Nanobody recognition of a ClpX-type zinc-binding domain

A protein surface that mixes oily side chains, charges and exposed backbone poses a matching problem: a binder must cover the nonpolar atoms while leaving polar ones with a partner or with water. The target here is a ClpX-type ZB (zinc-binding) domain-containing protein from the Terrabacteria group, and the binder is a nanobody. All structures and effects on binding are computed, not measured.

Target sequence: MTGEDLKCSFCNKQQAQVKKLIKGLEANICDECINHFTVSVERPMKIFDGYKSKCSFCGRTQRNENDIFYEKNGVYICYECLDLCRQILE

Starting nanobody: QVQLQESGGGLVQAGGSLRLSCAASGSTVEDNRMTWYRQAPGKQREWVATMYPFYLTTYASSVEGRFTLSRDNAKNTVYLQMNSLKPEDTAVYYCNLYKSGRDYWGQGTQVTVSS

Predicted starting complex, target first:
């Protein structure tokens, strides 16, 4: 109930260990992971999986092969959610 | 023009639950930043939780893990589910809509948590 909701889903750091924790529908992302995904330019990415992967934050599926999702440990964040997370941090 | 109406407050024993509602008119909850604040007698208004577009939420550390934001776009309403309530959660809870540099406030709903 409490401990699982207080961690970043990508790096497992606790709320007290990070500056900001943003919660989505099924996952959480911290400021450090937001920055990591923002600056990673050579990250291997799964571009299209036939509507199987859903954004863990807003629930949408990829629309086409150019619709970028970021993934770590089975947790997904779409480009739109990541962009909003960046705006929330600024 | 923008109007907010809070409801769902009341008296509850410690450990109990309440769900607060904030119904909006004149603007949509889905498109705007929606925030709950609370104010206990003699204290400054305290930020509780914020919902951003795309269901993204942030919470004050004092309520994280116990309180959950949600919304119903068809009813244009934001909810604050409050679980594991403590006497220190006693306050008037205010809903806020932020749009275009302006804050809109409801009149508040009283939450009282007894031992």
């Amino acid at each position: 109930m409490t401990g699982e909701d207080l961690k970043c889903s990508f790096c497992n750091k606790q709320q007290a260990q990070v500056k900001k924790l943003i919660k989505g529908l099924e996952a959480n992302i911290c400021d450090e992971c937001i920055n990591h995904f923002t600056v990673s330019v050579e990250r291997p990415m799964k571009i299209f999986d036939g509507y199987k992967s859903k954004c863990s934050f807003c629930g949408r599926t990829q629309r086409n092969e150019n619709d970028i999702f970021y993934e770590k440990n089975g947790v997904y964040i779409c480009y739109e959610c990541l962009d909003l997370c960046r705006q929330i941090l600024e | 023009q923008v109007q907010l109406q809070e409801s769902g407050g009341g008296l509850v024993q410690a450990g109990g639950s309440l769900r607060l509602s904030c119904a909006a008119s004149g603007s949509t909850v889905e498109d705007n930043r929606m925030t709950w604040y609370r104010q206990a007698p003699g204290k400054q208004r305290e930020w509780v939780a914020t919902m951003y577009p795309f269901y993204l939420t942030t919470y004050a550390s004092s309520v994280e893990g116990r309180f959950t934001l949600s919304r119903d776009n068809a009813k244009n309403t934001v909810y604050l589910q409050m679980n594991s309530l403590k006497p220190e959660d006693t306050a008037v809870y205010y809903c806020n809509l932020y749009k275009s540099g302006r804050d809109y406030w409801g009149q508040g709903t009283q939450v009282t948590v007894s031992s």

Numbering is sequential along each chain, and every swap is in the nanobody. The starting sequence, the first working design, cannot be placed reliably on the target.

The first candidate makes P53R in the CDR2 loop, where the proline has no assignable contacts. The predicted interaction gains greatly in strength, and the swap is kept. A defined complex appears, yet R53 only grazes target L84. Contacts do not explain the gain; removing proline may free the loop to adopt a suitable shape.

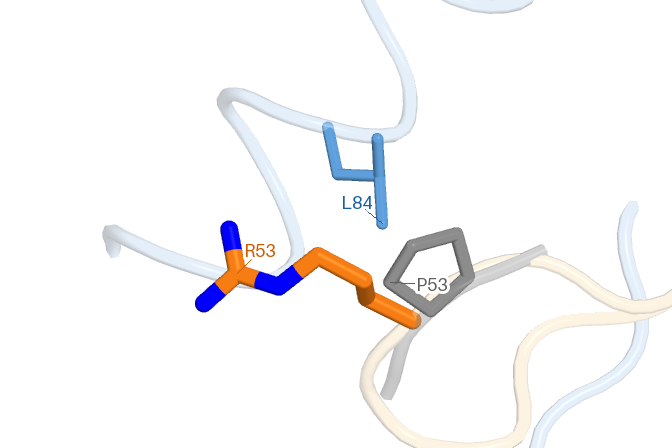
P53R is shown near target L84, with the old side chain gray, the new one orange and target residues blue. These views use one predicted model apiece and draw its polar contacts as dashes; a bond that most other predictions lack is treated as absent in the text.

Next come F54R and L56Y. F54 lies against target C58, E80, C81 and L84, and L56 against target I22, F57 and L84. In the model, the pair hurts binding badly. No reliable pose remains, perhaps because this largely nonpolar patch resists added charge, added bulk or both.

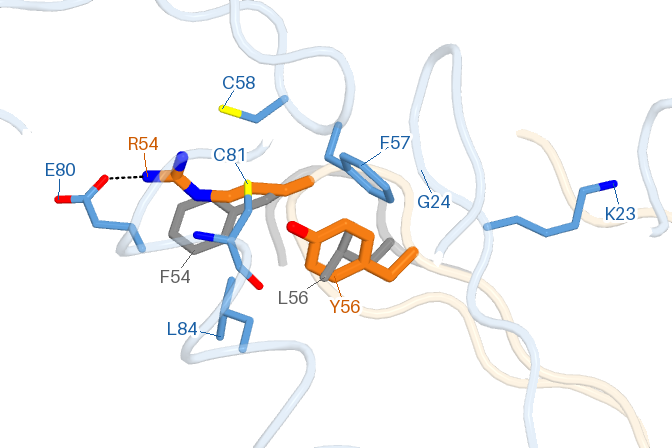
F54R and L56Y are shown with target F57, C58, E80, C81 and L84.

L56Q alone replaces that leucine, among target I22, F57 and L84, with an amide of similar size. If it is made, binding is expected to be far poorer. The complex becomes uncertain, suggesting that position 56 needs a hydrophobic side chain.

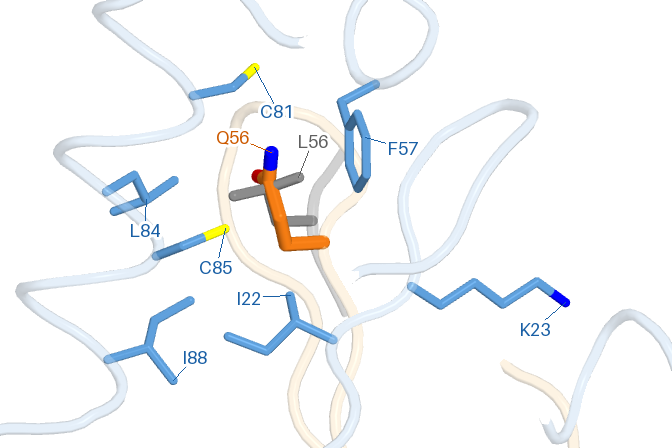
L56Q is shown with target I22, F57 and L84.

Y52K and Y55W replace tyrosines resting on target I88 and L25, respectively. The modelled variant looks like a much worse binder than the working design. It has no dependable placement. Lysine may suit the isoleucine poorly, or tryptophan may crowd the loop, but the effects cannot be separated.

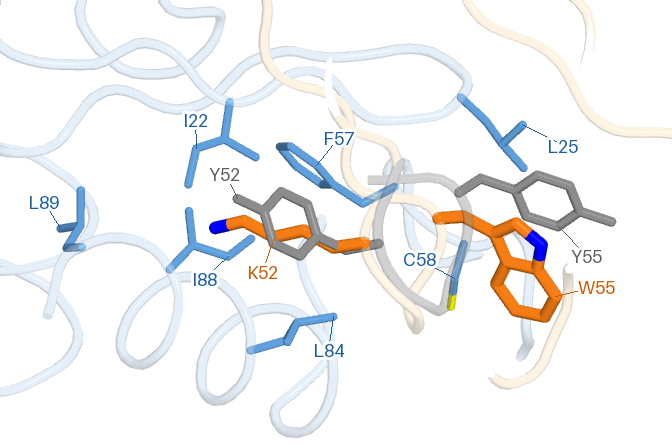
Y52K and Y55W are overlaid on the earlier pose, near target L25 and I88.

L56Y returns to the patch around target I22, now with T57S. The backbone of T57 hydrogen-bonds to that of target K23. The computed interaction loses much of its strength, and the pose is unresolved. An oversized ring at 56 is a plausible cause, though serine may contribute.

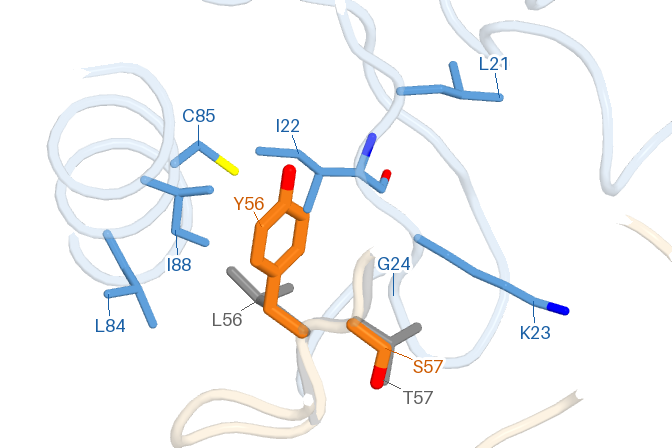
L56Y and T57S are overlaid on the earlier pose, near target I22, K23 and L84.

Another candidate pairs L56Y with Y59R, replacing a tyrosine that leans on target K23. This is predicted to hurt binding severely. Again no clear complex emerges. Besides possible crowding at 56, arginine would bring positive charge toward the target lysine.

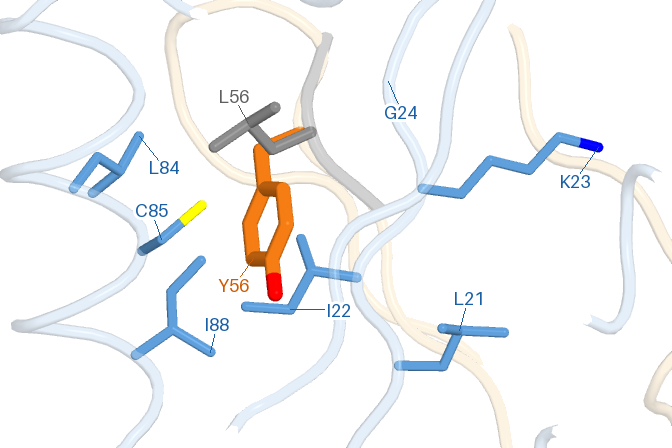
L56Y is overlaid on the earlier pose, near target I22, K23 and L84.

R53P and T57G alter the residue grazing target L84 and the one bonded to the backbone of target K23. With both made, expected binding is far poorer. The pose becomes uncertain, as it was with the original proline, and glycine may also loosen the backbone pairing.

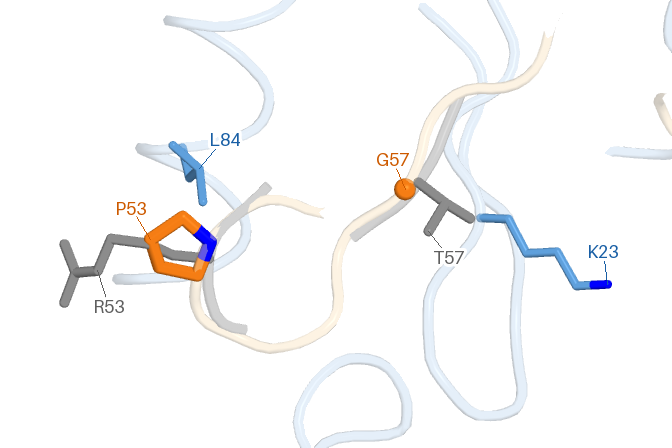
R53P and T57G are shown with target K23 and L84.

T57W alone puts a large ring on the residue paired with target K23. In the model, this looks like a far worse binder. With no trustworthy pose, the cause is unclear; the loop as it stands may not accommodate the ring.

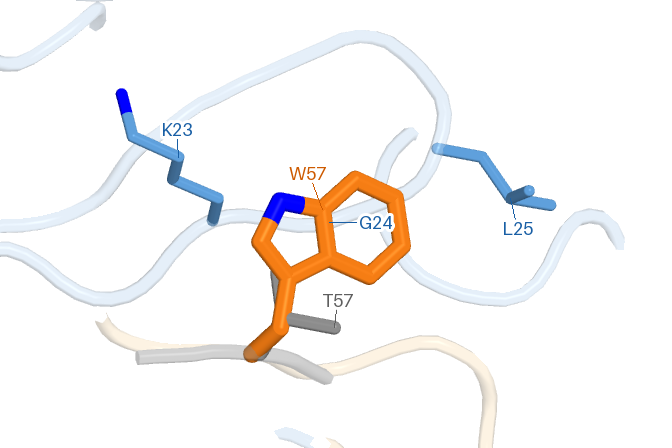
T57W is shown with target K23, G24 and L25.

T58I replaces a threonine lying against target K20 and I22. The predicted interaction loses strength. Isoleucine keeps both neighbors and also reaches target I88, so lost packing is no explanation. Threonine's hydroxyl or smaller size may matter.

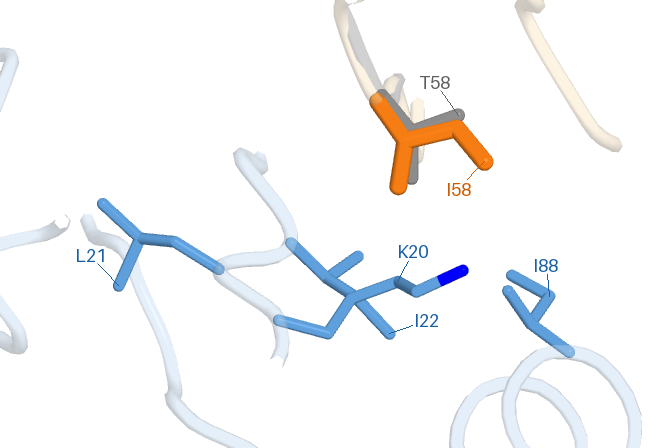
T58I is shown with target K20, I22 and I88.

T57K and T58N change both threonines, which meet target K23, K20 and I22. Together they hurt computed binding greatly. K57 keeps the backbone bond and nanobody E64 gains a salt bridge to target K23, but N58 retains only target K20. Losing target I22, or adding a lysine near target K23, may outweigh the bridge.

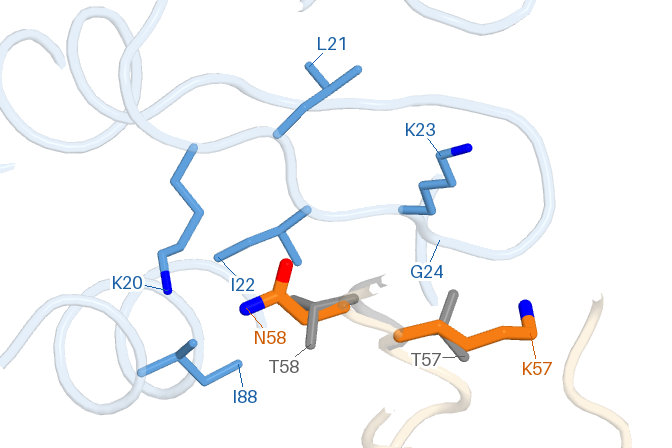
T57K and T58N are shown with target K20, I22 and K23.

R53M removes the charge from the side chain that brushes target L84. If it is made, binding is predicted to be poorer. Methionine touches that leucine just as lightly, so arginine apparently offers something beyond the absence of proline that contacts do not reveal.

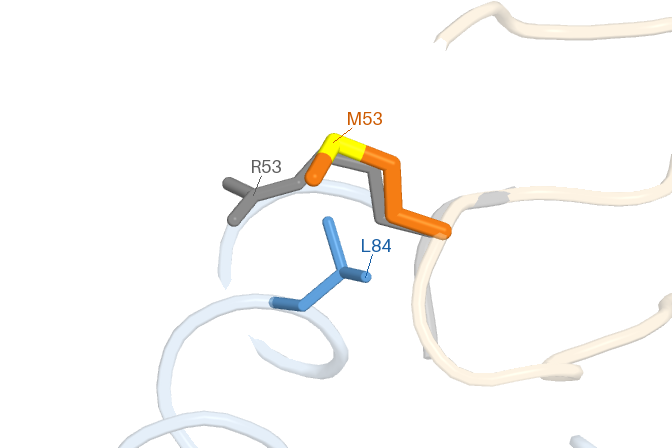
R53M is shown with target L84.

L56F enlarges the residue against target I22, F57 and L84, while T58S trims the one against target K20 and I22. The modelled variant looks like a much weaker binder and has no settled pose. This fits a dislike of rings at 56, although none is tested alone.

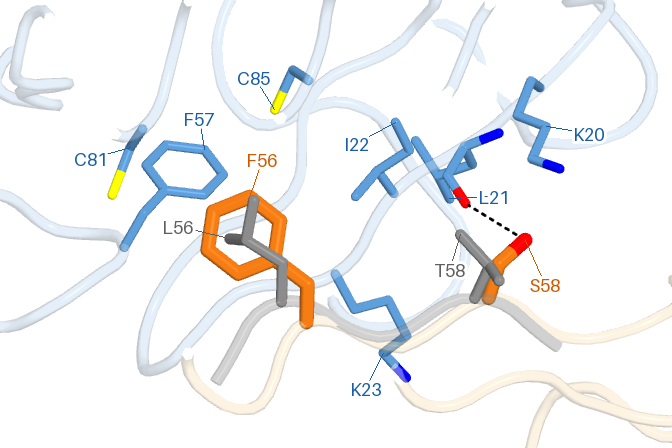
L56F and T58S are shown with target K20, I22 and F57.

The working design still carries only P53R when Y55G and Y98T are tried. Y55 rests on target L25, while Y98, in CDR3, makes no lasting target contact. The predicted interaction gains strength, and both swaps are kept. G55 merely skims target K23, and T98 still has no steady partner. Glycine may relax the CDR2 turn, but an indirect effect of T98 cannot be excluded.

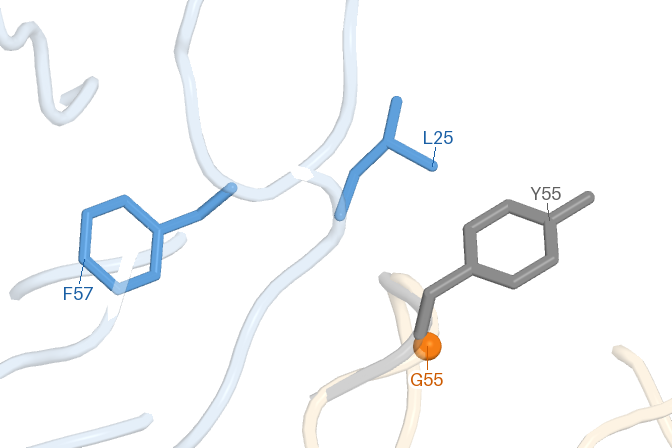
Y55G is shown with target L25 and F57.

T57W and Y59E change two neighbors of target K23, one bonded to its backbone and one packed against it. The pair helps modelled binding and joins the working design. W57 keeps the backbone bond and lies against the lysine, E59 forms a salt bridge with it, and L56 now also reaches target C81. Plausibly the ring covers the lysine's hydrocarbon stem while the acid meets its charged tip. Since T57W alone fared badly, tryptophan seems to depend on E59 or on the previously adopted pair.

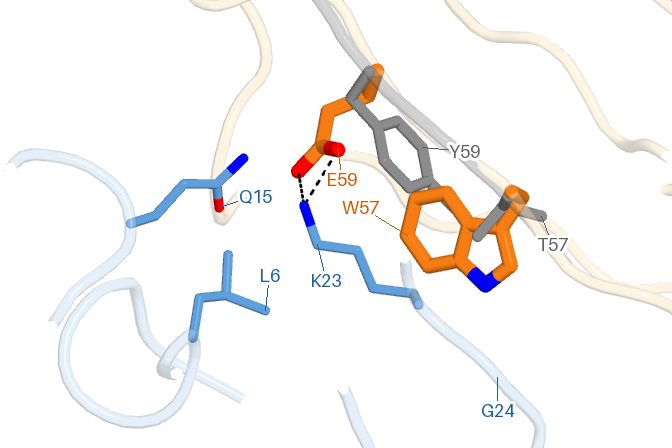
T57W and Y59E are shown with target L6, Q15, K23 and G24.

G55Y and E59K replace the glycine skimming target K23 and G24 and the acid bridged to target K23. With these swaps, binding is expected to be much poorer. Y55 regains target L25, and nanobody L56 and E64 add contacts with target I88 and L6, respectively. However, K59 sits close to target K23, and repulsion in place of attraction probably outweighs the added packing.

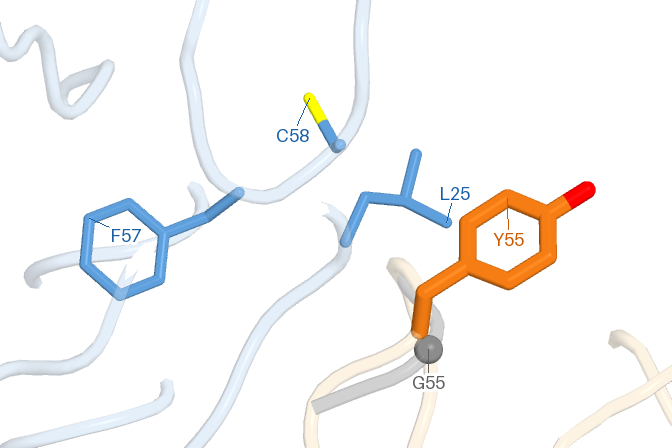
G55Y is shown with target L25, F57 and C58.

R53I and W57S replace the arginine near target L84 and the ring against target K23. By computation, the variant looks like a far worse binder. I53 touches the leucine only faintly, and S57 keeps the backbone bond without covering the lysine. Losing the ring and losing the arginine may both be costly.

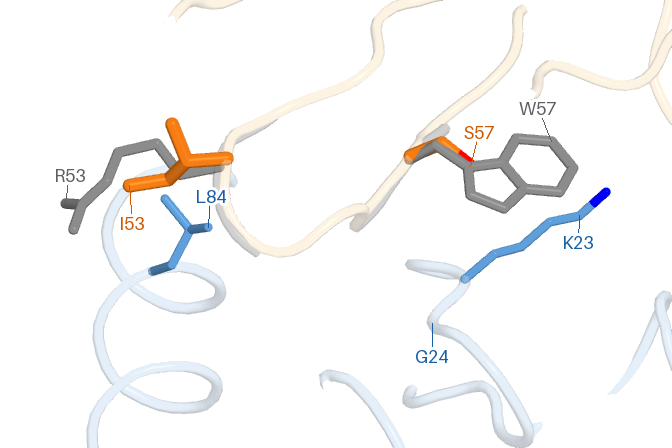
R53I and W57S are shown with target K23, G24 and L84.

Y52I and F54V exchange aromatic rings for branched side chains. Y52 covers target I88, and F54 covers target E80, C81 and L84. The predicted interaction loses strength. I52 touches target L84 and I88, R53 settles onto target L84, and T58 hydrogen-bonds to the backbone of target L21. But V54 retains only target L84, and L56 loses target I22, so valine may be too short to span the patch.

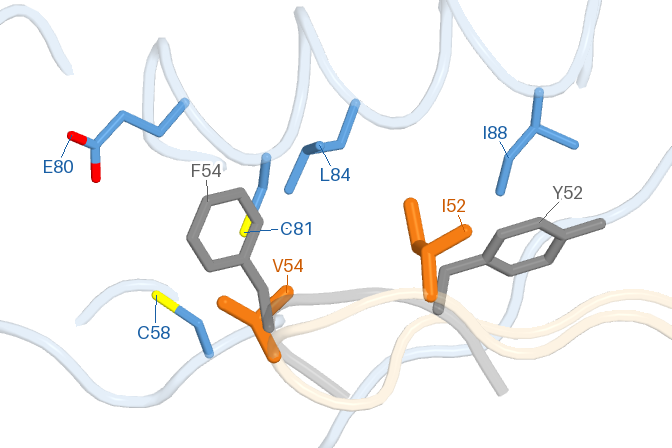
Y52I and F54V are shown with target E80, C81, L84 and I88.

The best design overall carries P53R, Y55G, T57W, Y59E and Y98T. Its interface is confidently modelled, and its predicted binding is far better than at the start.

Final nanobody: QVQLQESGGGLVQAGGSLRLSCAASGSTVEDNRMTWYRQAPGKQREWVATMYRFGLWTEASSVEGRFTLSRDNAKNTVYLQMNSLKPEDTAVYYCNLTKSGRDYWGQGTQVTVSS

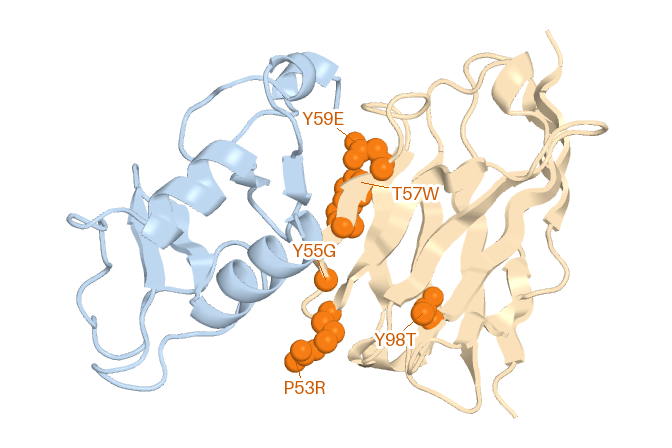
The final complex is shown with the target pale blue, the nanobody pale orange and the swapped side chains as orange spheres.

For this target, the predictions favor an interface carried by CDR2. Aromatic Y52 and F54 cover the target's helical face between E80 and I88, leucine at 56 fits among target I22, F57, C81 and L84, and a small threonine at 58 rests on target I22. Target K23 is best met by a backbone bond and a tryptophan at 57 together with an acid at 59, while framework E64 hydrogen-bonds to target Q15. Arginine is favored at 53, and glycine at 55 accompanies the better designs, though neither makes much contact. The predictions disfavor proline at 53 and a polar residue at 56 and, on the weaker evidence of paired swaps, rings at 56, loss of the rings at 52 and 54, and positive charge beside target K23.